# An antibody Fv against a Micavibrio DUF736 protein

Target, a DUF736 domain-containing protein from an unclassified Micavibrio: MSIIANMKKQENGSFEGKLKTATLNLHLKLQPIGDAEANDNKPDFRAKIGSFEAGAGWNKISDNQNPYISVQIDAPEFPNPIYANLVQKDDQYILIWSRQN

Starting Fv: VH: DVQLQESGPSLVKPSQTLSLTCSVTGDSVTSRHWSWIRKFPGNRLEYMGYVTLAGSAFYNPSLKSRISITRDTSKNQYYLDLNSVTTEDTATYYCANNALQYWGQGTLVTVSA VL: DIVLTQSPATLSVTPGNSVSLSCRASQSVSNNLHWYQQKSHESPRLLIKAASTLASGIPSRFSGSGSGTDFTLSINSVETEDFGMYFCQQRTLSGTTFGGGTKLEIK

The two are predicted to dock like this:
Amino acid sequence: MSIIANMKKQENGSFEGKLKTATLNLHLKLQPIGDAEANDNKPDFRAKIGSFEAGAGWNKISDNQNPYISVQIDAPEFPNPIYANLVQKDDQYILIWSRQN
Amino acid sequence: DVQLQESGPSLVKPSQTLSLTCSVTGDSVTSRHWSWIRKFPGNRLEYMGYVTLAGSAFYNPSLKSRISITRDTSKNQYYLDLNSVTTEDTATYYCANNALQYWGQGTLVTVSA
Amino acid sequence: DIVLTQSPATLSVTPGNSVSLSCRASQSVSNNLHWYQQKSHESPRLLIKAASTLASGIPSRFSGSGSGTDFTLSINSVETEDFGMYFCQQRTLSGTTFGGGTKLEIK
Repeated sequence: MSIIANMKKQENGSFEGKLKTATLNLHLKLQPIGDAEANDNKPDFRAKIGSFEAGAGWNKISDNQNPYISVQIDAPEFPNPIYANLVQKDDQYILIWSRQN
Repeated sequence: DVQLQESGPSLVKPSQTLSLTCSVTGDSVTSRHWSWIRKFPGNRLEYMGYVTLAGSAFYNPSLKSRISITRDTSKNQYYLDLNSVTTEDTATYYCANNALQYWGQGTLVTVSA
Repeated sequence: DIVLTQSPATLSVTPGNSVSLSCRASQSVSNNLHWYQQKSHESPRLLIKAASTLASGIPSRFSGSGSGTDFTLSINSVETEDFGMYFCQQRTLSGTTFGGGTKLEIK
């Protein structure tokens, strides 16, 4: 599992940071969805890379009762979707990537 | 059954540290995350933070410069320290598991000169 | 922080009638919304977890519904023991917050 971004929580509830991997250096933003039109399968966040709508995020609770955001992003340039979890570590928010098996 | 009991002073002077103990029975302090919550006059509830089963702590950002939550595994207790209190810290303080399912009875702490 | 807005602030009801209490979140919280009852001089009591799951030992006249931002606690045929304060609570990576409460009182 690898850290691919350090994110900052903004006053409006969004999370922003640089997605950095071997070939990527992208501005990632998770924007909260606040409108009342949400339904059972709708995401809680829009995931954007610059102005590109790259995916979504979902609020989750781990078995140990720790909150996190499950993030899925994709783009035509990506060979596969990126699946990662945004978690809190001490005073920081880190996006942790793992290969889907 | 899991039971929690708050203990500590009921009166604290401004600028001092408010220190409370939560005694846990029916479960180990190392088997769960444990929280502190307070209720102000006027029925407003505030989540203060929690200590993890590994001993790390996470805090409400509004309290982060003043709060410490720690534990003592040999006594099966965990603690709240709130520094530099003011009259605005007058509240009933509750300990609870982090899922907020099991609560202590609460202890009123008054901050007054 | 995610603001939970409960309405109404006070709800007067005659025992035997049914009521619904509203909680609206400022951001989507999925189903991570819980309901508590607190009577005078008592600790909060968990009623509903994860929007709709009845907690252990809670009478079936209580039920919860909703997801995302709009949530409802329903009490079918209110009993005299049900009067008191009701709070919603959420936990996400954005933090843990409580609603301002609804006071359920006898009409």

## The site

Binder residues carry the prefix VH or VL, and numbering is sequential along each chain rather than by an antibody scheme. CDR-L1 lies against target I33, D44 and N59, beside an acidic loop. CDR-L3 meets a largely hydrophobic strand surface, while VH reaches target N64, N66, Q88 and D91.

All structures here are predicted, and the binding outcomes are computed from them rather than measured.

## The light-chain loops

Trial 1 is VL S28D. This CDR-L1 serine hydrogen-bonds to target D44 and, through its backbone, to target I33 and N59. Once the mutation is made, the binder is predicted to grip far more loosely than the starting design. No reliable pose emerges, plausibly because the new carboxylate repels target D44.

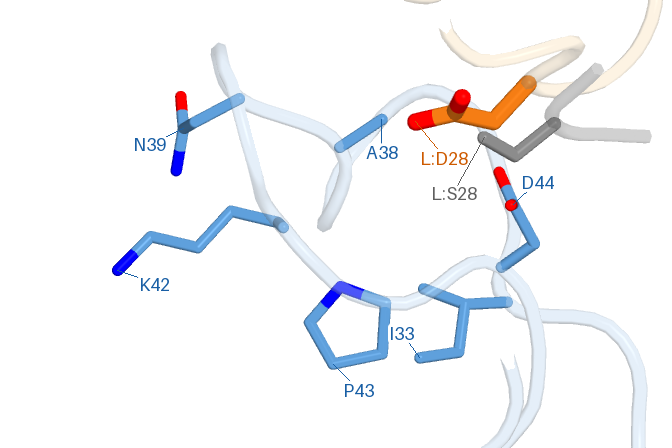
VL S28D, with the old side chain gray, the new one orange, and target residues including I33, K42 and D44 blue. The close-ups each come from a single predicted structure, whose polar contacts are dashed; some don't hold up in repeat predictions, and the text doesn't count them.

Trial 2 is VL S28L/S30R, replacing serines that both bond to target D44. With the pair in place, predicted engagement is far worse than at the start. The complex cannot be modelled with confidence. Crowding is possible, but neither mutation can be singled out.

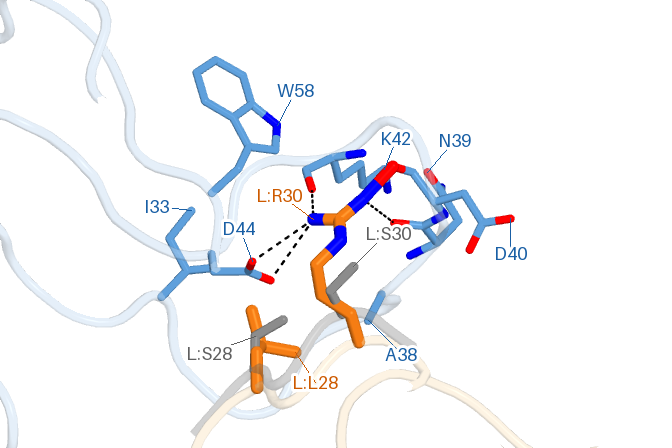
VL S28L/S30R with target I33, D40, D44 and W58.

Trial 3 is VL N32S, at a CDR-L1 asparagine that grazes target N59, K60 and I61. The computed verdict is reduced binding. Serine keeps no stable contact, and framework VL T69 leaves target G34. The longer amide may help seat the loop.

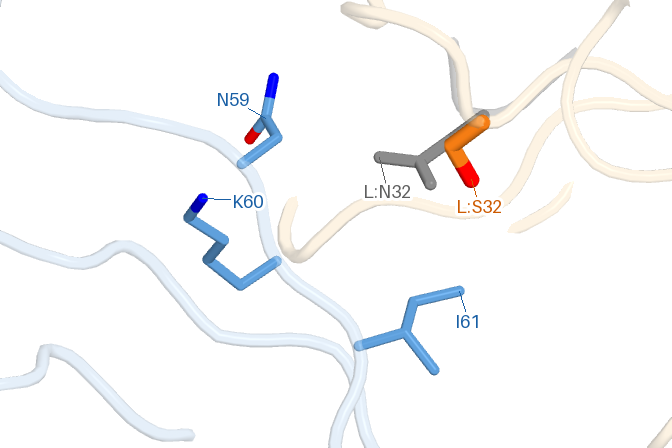
VL N32S with target N59, K60 and I61.

Trial 4 is VL T96S, at a CDR-L3 residue with no lasting target contact. If we introduce it, we see much looser predicted binding. Serine also stays off the target, but VL R91 loses its packing against target I61 and P67, while VL L93 picks up that proline. The threonine methyl may support the loop's shape.

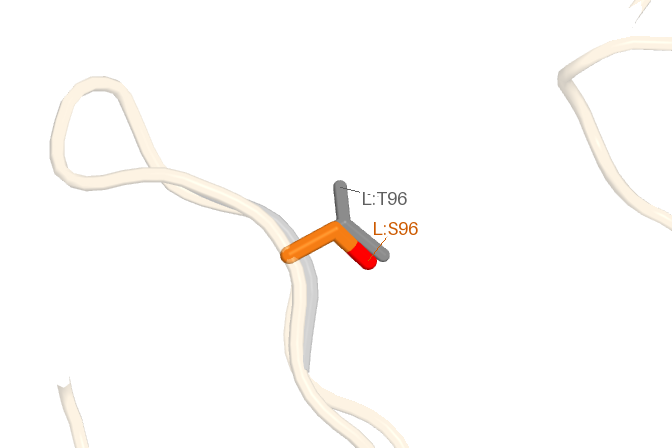
VL T96S, with no target residue near enough to draw.

Trial 5 is VL S28R, again replacing the serine bonded to target I33, D44 and N59. Against the target, this variant is predicted to perform better than the start, and it becomes the best design so far. Arginine forms a salt bridge with target D44, lies against I33 and K42, and bonds to the backbone of E37, N39 and P43. A long, positive hydrogen-bond donor seems to suit this acidic loop, although VL S30 loses its bond to target D44 and VL T69 its contact with target G34.

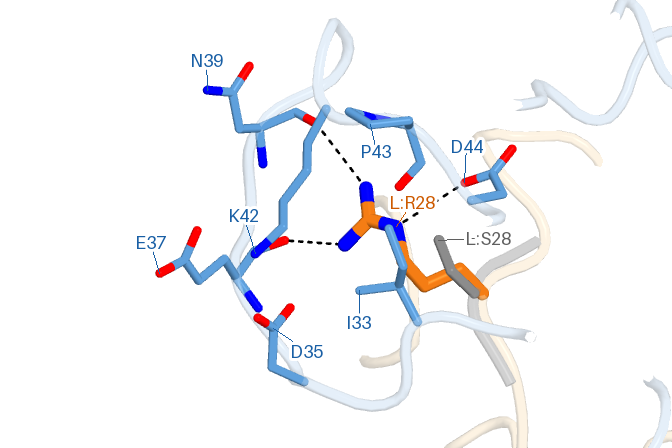
VL S28R with target I33, E37, N39, K42, P43 and D44.

Trial 6 is VL R28F, replacing the arginine behind that network. Once it is made, the modelled grip is far looser than that of the best design so far. No dependable pose is found. A rigid ring without hydrogen-bond donors probably fits this polar site poorly.

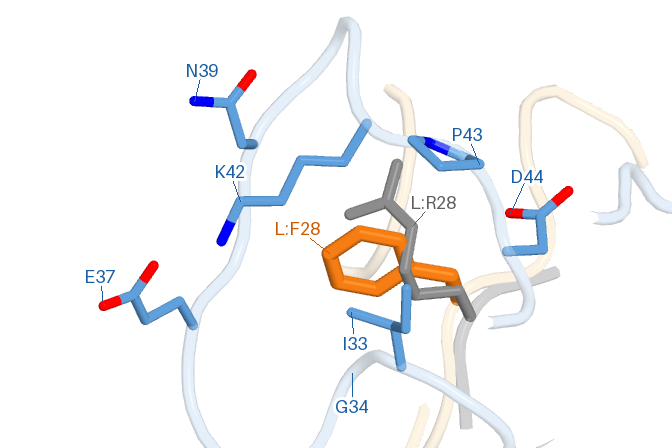
VL R28F with target I33, E37, K42 and D44.

## CDR-H1, CDR-H2 and CDR-L3

Trial 7 is VH H33N, in CDR-H1. In the best design so far, the histidine bonds to the backbone of target N64. With asparagine in place, the target is predicted to be engaged better, and the mutation is carried forward. Asparagine keeps that bond and recovers one to target N66, which histidine makes in the starting design. The smaller amide may reach both partners more easily.

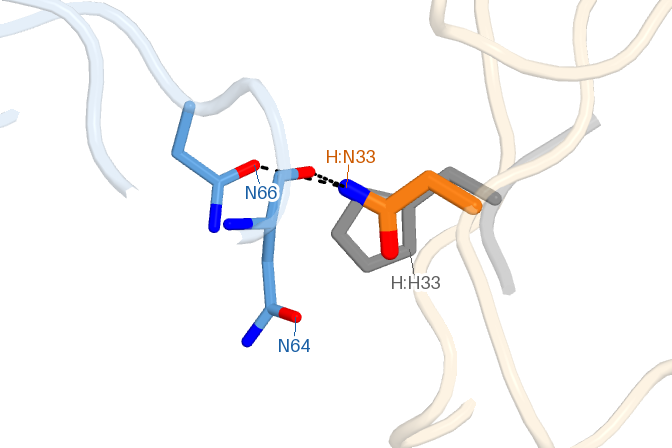
VH H33N with target N64 and N66.

Trial 8 is VL L93A. This CDR-L3 leucine nestles among target F15, Y68, I69, L86, V87 and Y93. The predicted verdict is sharply reduced binding. Alanine retains packing only with target Y68 and I69, and its backbone bonds to target Y93. It likely leaves the hydrophobic pocket underfilled.

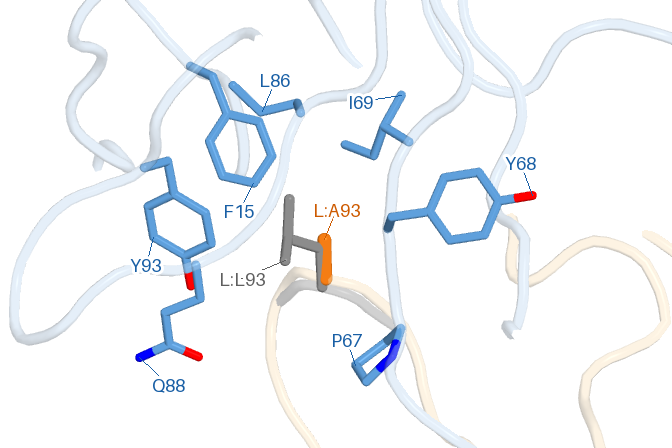
VL L93A with target F15, Y68, I69, L86 and Y93.

Trial 9 is VH A54S, at a CDR-H2 position without stable target contact. If we introduce it, predicted binding holds steady, and the mutation is not kept. The added hydroxyl finds no regular partner on the target.

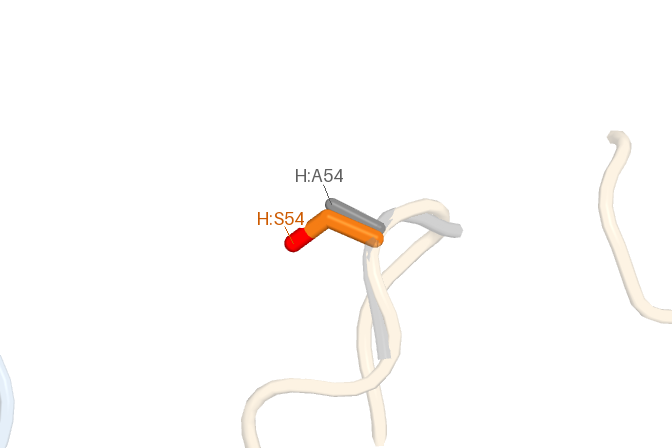
VH A54S, with no target residue within drawing range.

Trial 10 is VH L53V/VL T92D. The CDR-H2 leucine rests against target N64, and the CDR-L3 threonine against target N59. This variant is predicted to perform far worse than the best design so far. Valine loses contact, and aspartate only brushes target N59 and P67. Elsewhere, VL D1 gains a salt bridge to target K9 and VL S30 a bond to target D44, while VL S67 releases target D40. Lost packing or the added charge could be responsible, and the mutations cannot be separated.

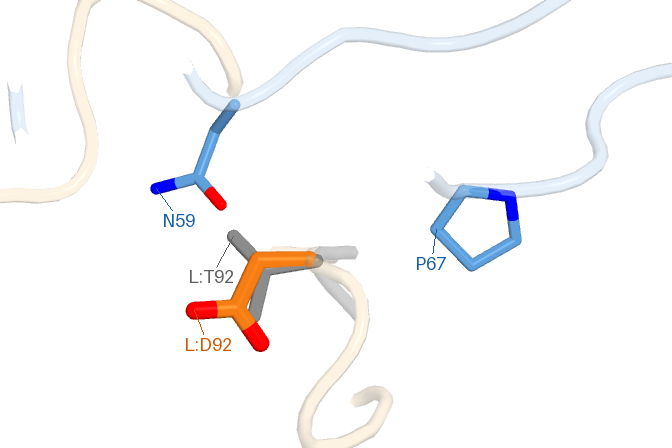
VL T92D with target N59 and P67.

## The acidic loop and the heavy-chain edge

Trial 11 is VL R28N, replacing the arginine that holds target D44 and the neighbouring backbone. Once it is made, the binder is expected to grip about as tightly as the best design so far, and arginine stays. Asparagine bonds to the backbone of target I33, D35 and P43, while VL S30 bonds to target D44 and VL T69 to target D35. These neutral bonds may offset the missing salt bridge.

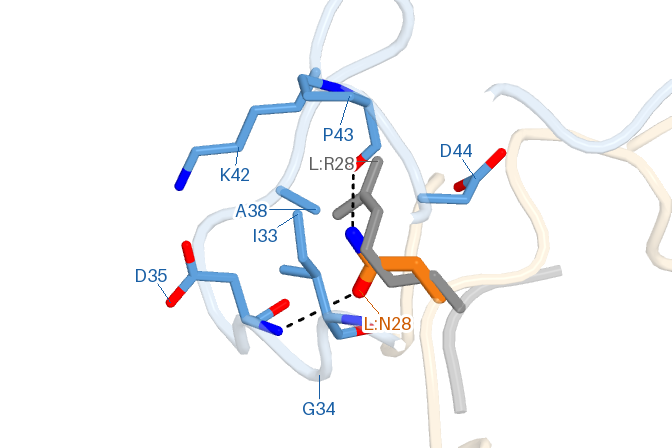
VL R28N with target I33, D35, P43 and D44.

Trial 12 is VH N33H/VL S30P. The asparagine bonds to target N64 and N66, and the serine skims target D44 and N59. With both mutations in place, modelled engagement is far worse, and no trustworthy pose remains. This variant differs from the trial 5 design only by the proline, making it the likely cause. Proline removes a backbone NH and may distort CDR-L1.

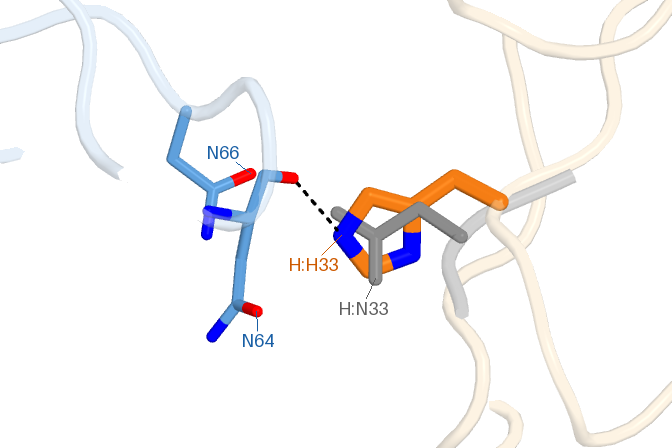
VH N33H with target N64 and N66.

Trial 13 is VH F58L, where a CDR-H2 ring leans on target Q88. The computed verdict is essentially unchanged binding, so phenylalanine stays. Leucine touches target Q88 and D90, suggesting that this edge does not need an aromatic ring.

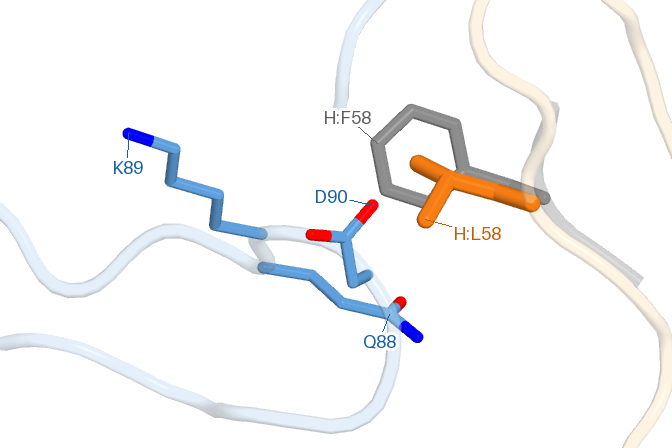
VH F58L with target Q88, K89 and D90.

Trial 14 is VL R28V, again at the arginine paired with target D44. If we introduce it, we see looser predicted binding. Valine merely rests against target D44, and although VL S30 gains a bond there, VL S67 loses its bond to target D40. A branched, nonpolar side chain apparently cannot replace the polar network.

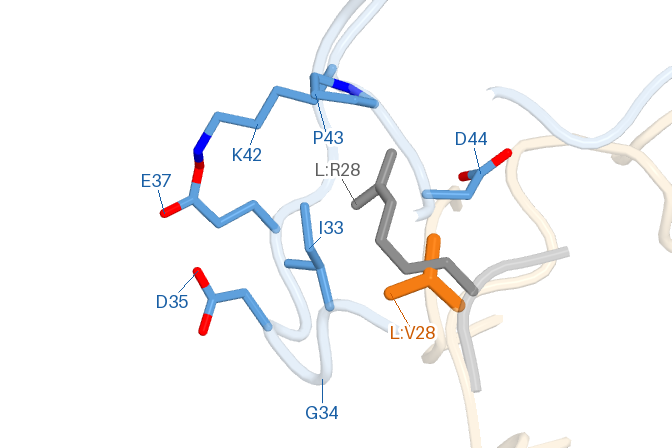
VL R28V with target I33, K42, P43 and D44.

## The CDR3 loops and CDR-L1

Trial 15 is VH A54S/VL R91F. The alanine has no stable contact, and the CDR-L3 arginine lies against target I61 and P67. This variant is predicted to perform on par with the best design so far and is not adopted. Serine stays off the target, while phenylalanine keeps the packing and adds target Q65. VL S30 and VL N32 gain bonds to target D44 and N59, respectively. Packing may matter more than charge at VL 91.

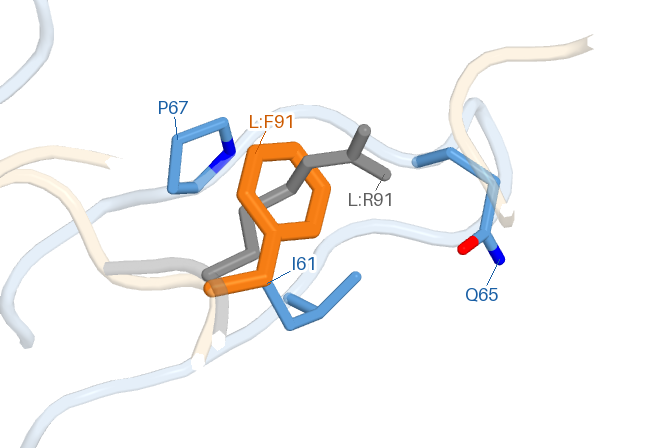
VL R91F with target I61, Q65 and P67.

Trial 16 is VL L93M, at the leucine in the pocket around target F15, I69 and L86. Once it is made, the predicted grip is far looser. Methionine keeps the leucine's partners and adds target P67 and Q88, so the contacts do not explain the loss. Its flexibility or unbranched shape may fit less well.

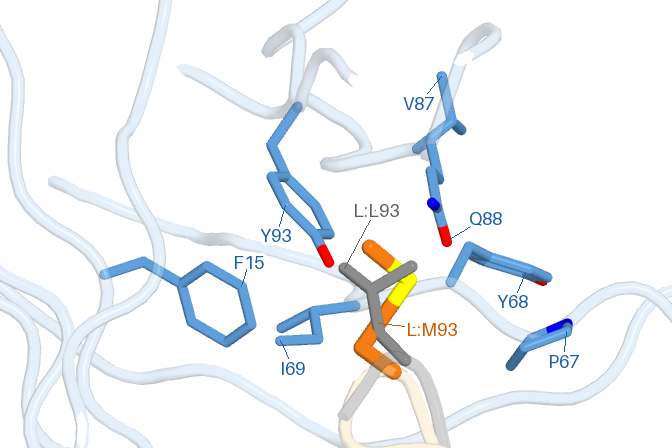
VL L93M with target F15, P67, Y68, I69, Q88 and Y93.

Trial 17 is VH A54S/N98G. The alanine sits clear of the target, while the CDR-H3 asparagine touches target Q65 and bonds to its backbone. With the pair in place, predicted engagement is better, and both mutations join the best design so far. Serine has no stable contact and glycine only grazes target Q65, so contacts do not account for the gain. Since VH A54S alone is neutral in trial 9, glycine probably drives it, perhaps by relieving strain in the loop.

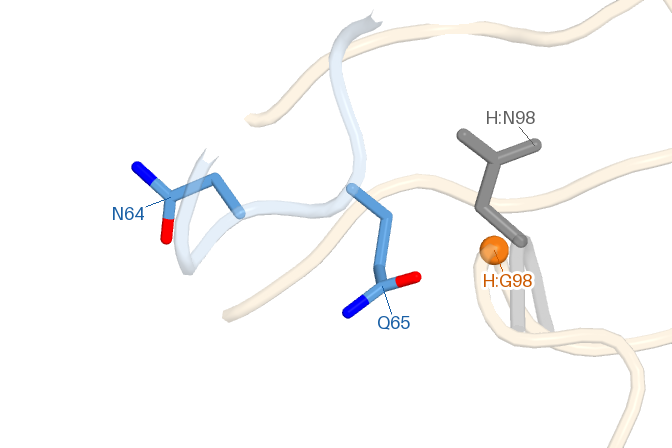
VH N98G with target N64 and Q65.

Trial 18 is VL R28S, returning the arginine at target D44 and the acidic loop to its starting identity. The predicted verdict is roughly unchanged binding, and arginine stays. Serine recovers its original bonds, VL S30 bonds to target D44 and VL T69 touches target G34, while VL N32 leaves target I61. Arginine's advantage in trial 5 therefore seems to depend on the rest of the design.

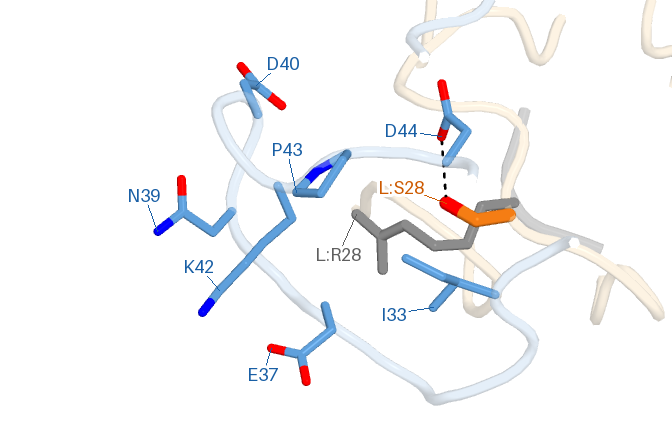
VL R28S with target I33, E37, K42 and D44.

## The whole interface

The best design overall comes from trial 17 and carries VH H33N/A54S/N98G with VL S28R. It is predicted to bind far better than the start, with a confidently modelled interface.

Final Fv: VH: DVQLQESGPSLVKPSQTLSLTCSVTGDSVTSRNWSWIRKFPGNRLEYMGYVTLSGSAFYNPSLKSRISITRDTSKNQYYLDLNSVTTEDTATYYCANGALQYWGQGTLVTVSA VL: DIVLTQSPATLSVTPGNSVSLSCRASQRVSNNLHWYQQKSHESPRLLIKAASTLASGIPSRFSGSGSGTDFTLSINSVETEDFGMYFCQQRTLSGTTFGGGTKLEIK

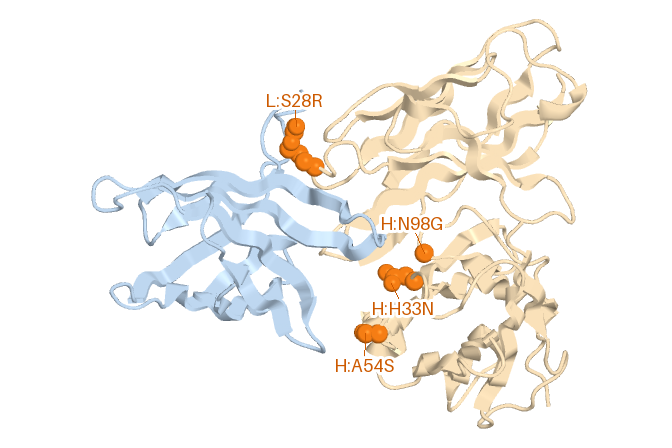
The final complex, with the target pale blue, the binder pale orange and side chains that differ from the start as orange spheres.

The predictions favor leucine at VL 93 for the target's hydrophobic pocket, where both alanine and methionine fare much worse. Beside target D44, they favor a hydrogen-bond donor at VL 28: arginine, although asparagine and serine each match it in a later design. On the heavy chain, they favor asparagine at VH 33 for target N64 and N66, and glycine at VH 98, tested only alongside VH S54. VH 58 accepts leucine, and VL 91 appears to accept phenylalanine.

They argue against acidic or nonpolar side chains at VL 28, proline at VL 30, and the pair VH L53V/VL T92D. They also favor keeping VL N32 and VL T96, which touch the target little or not at all, yet lose predicted binding when trimmed to serine.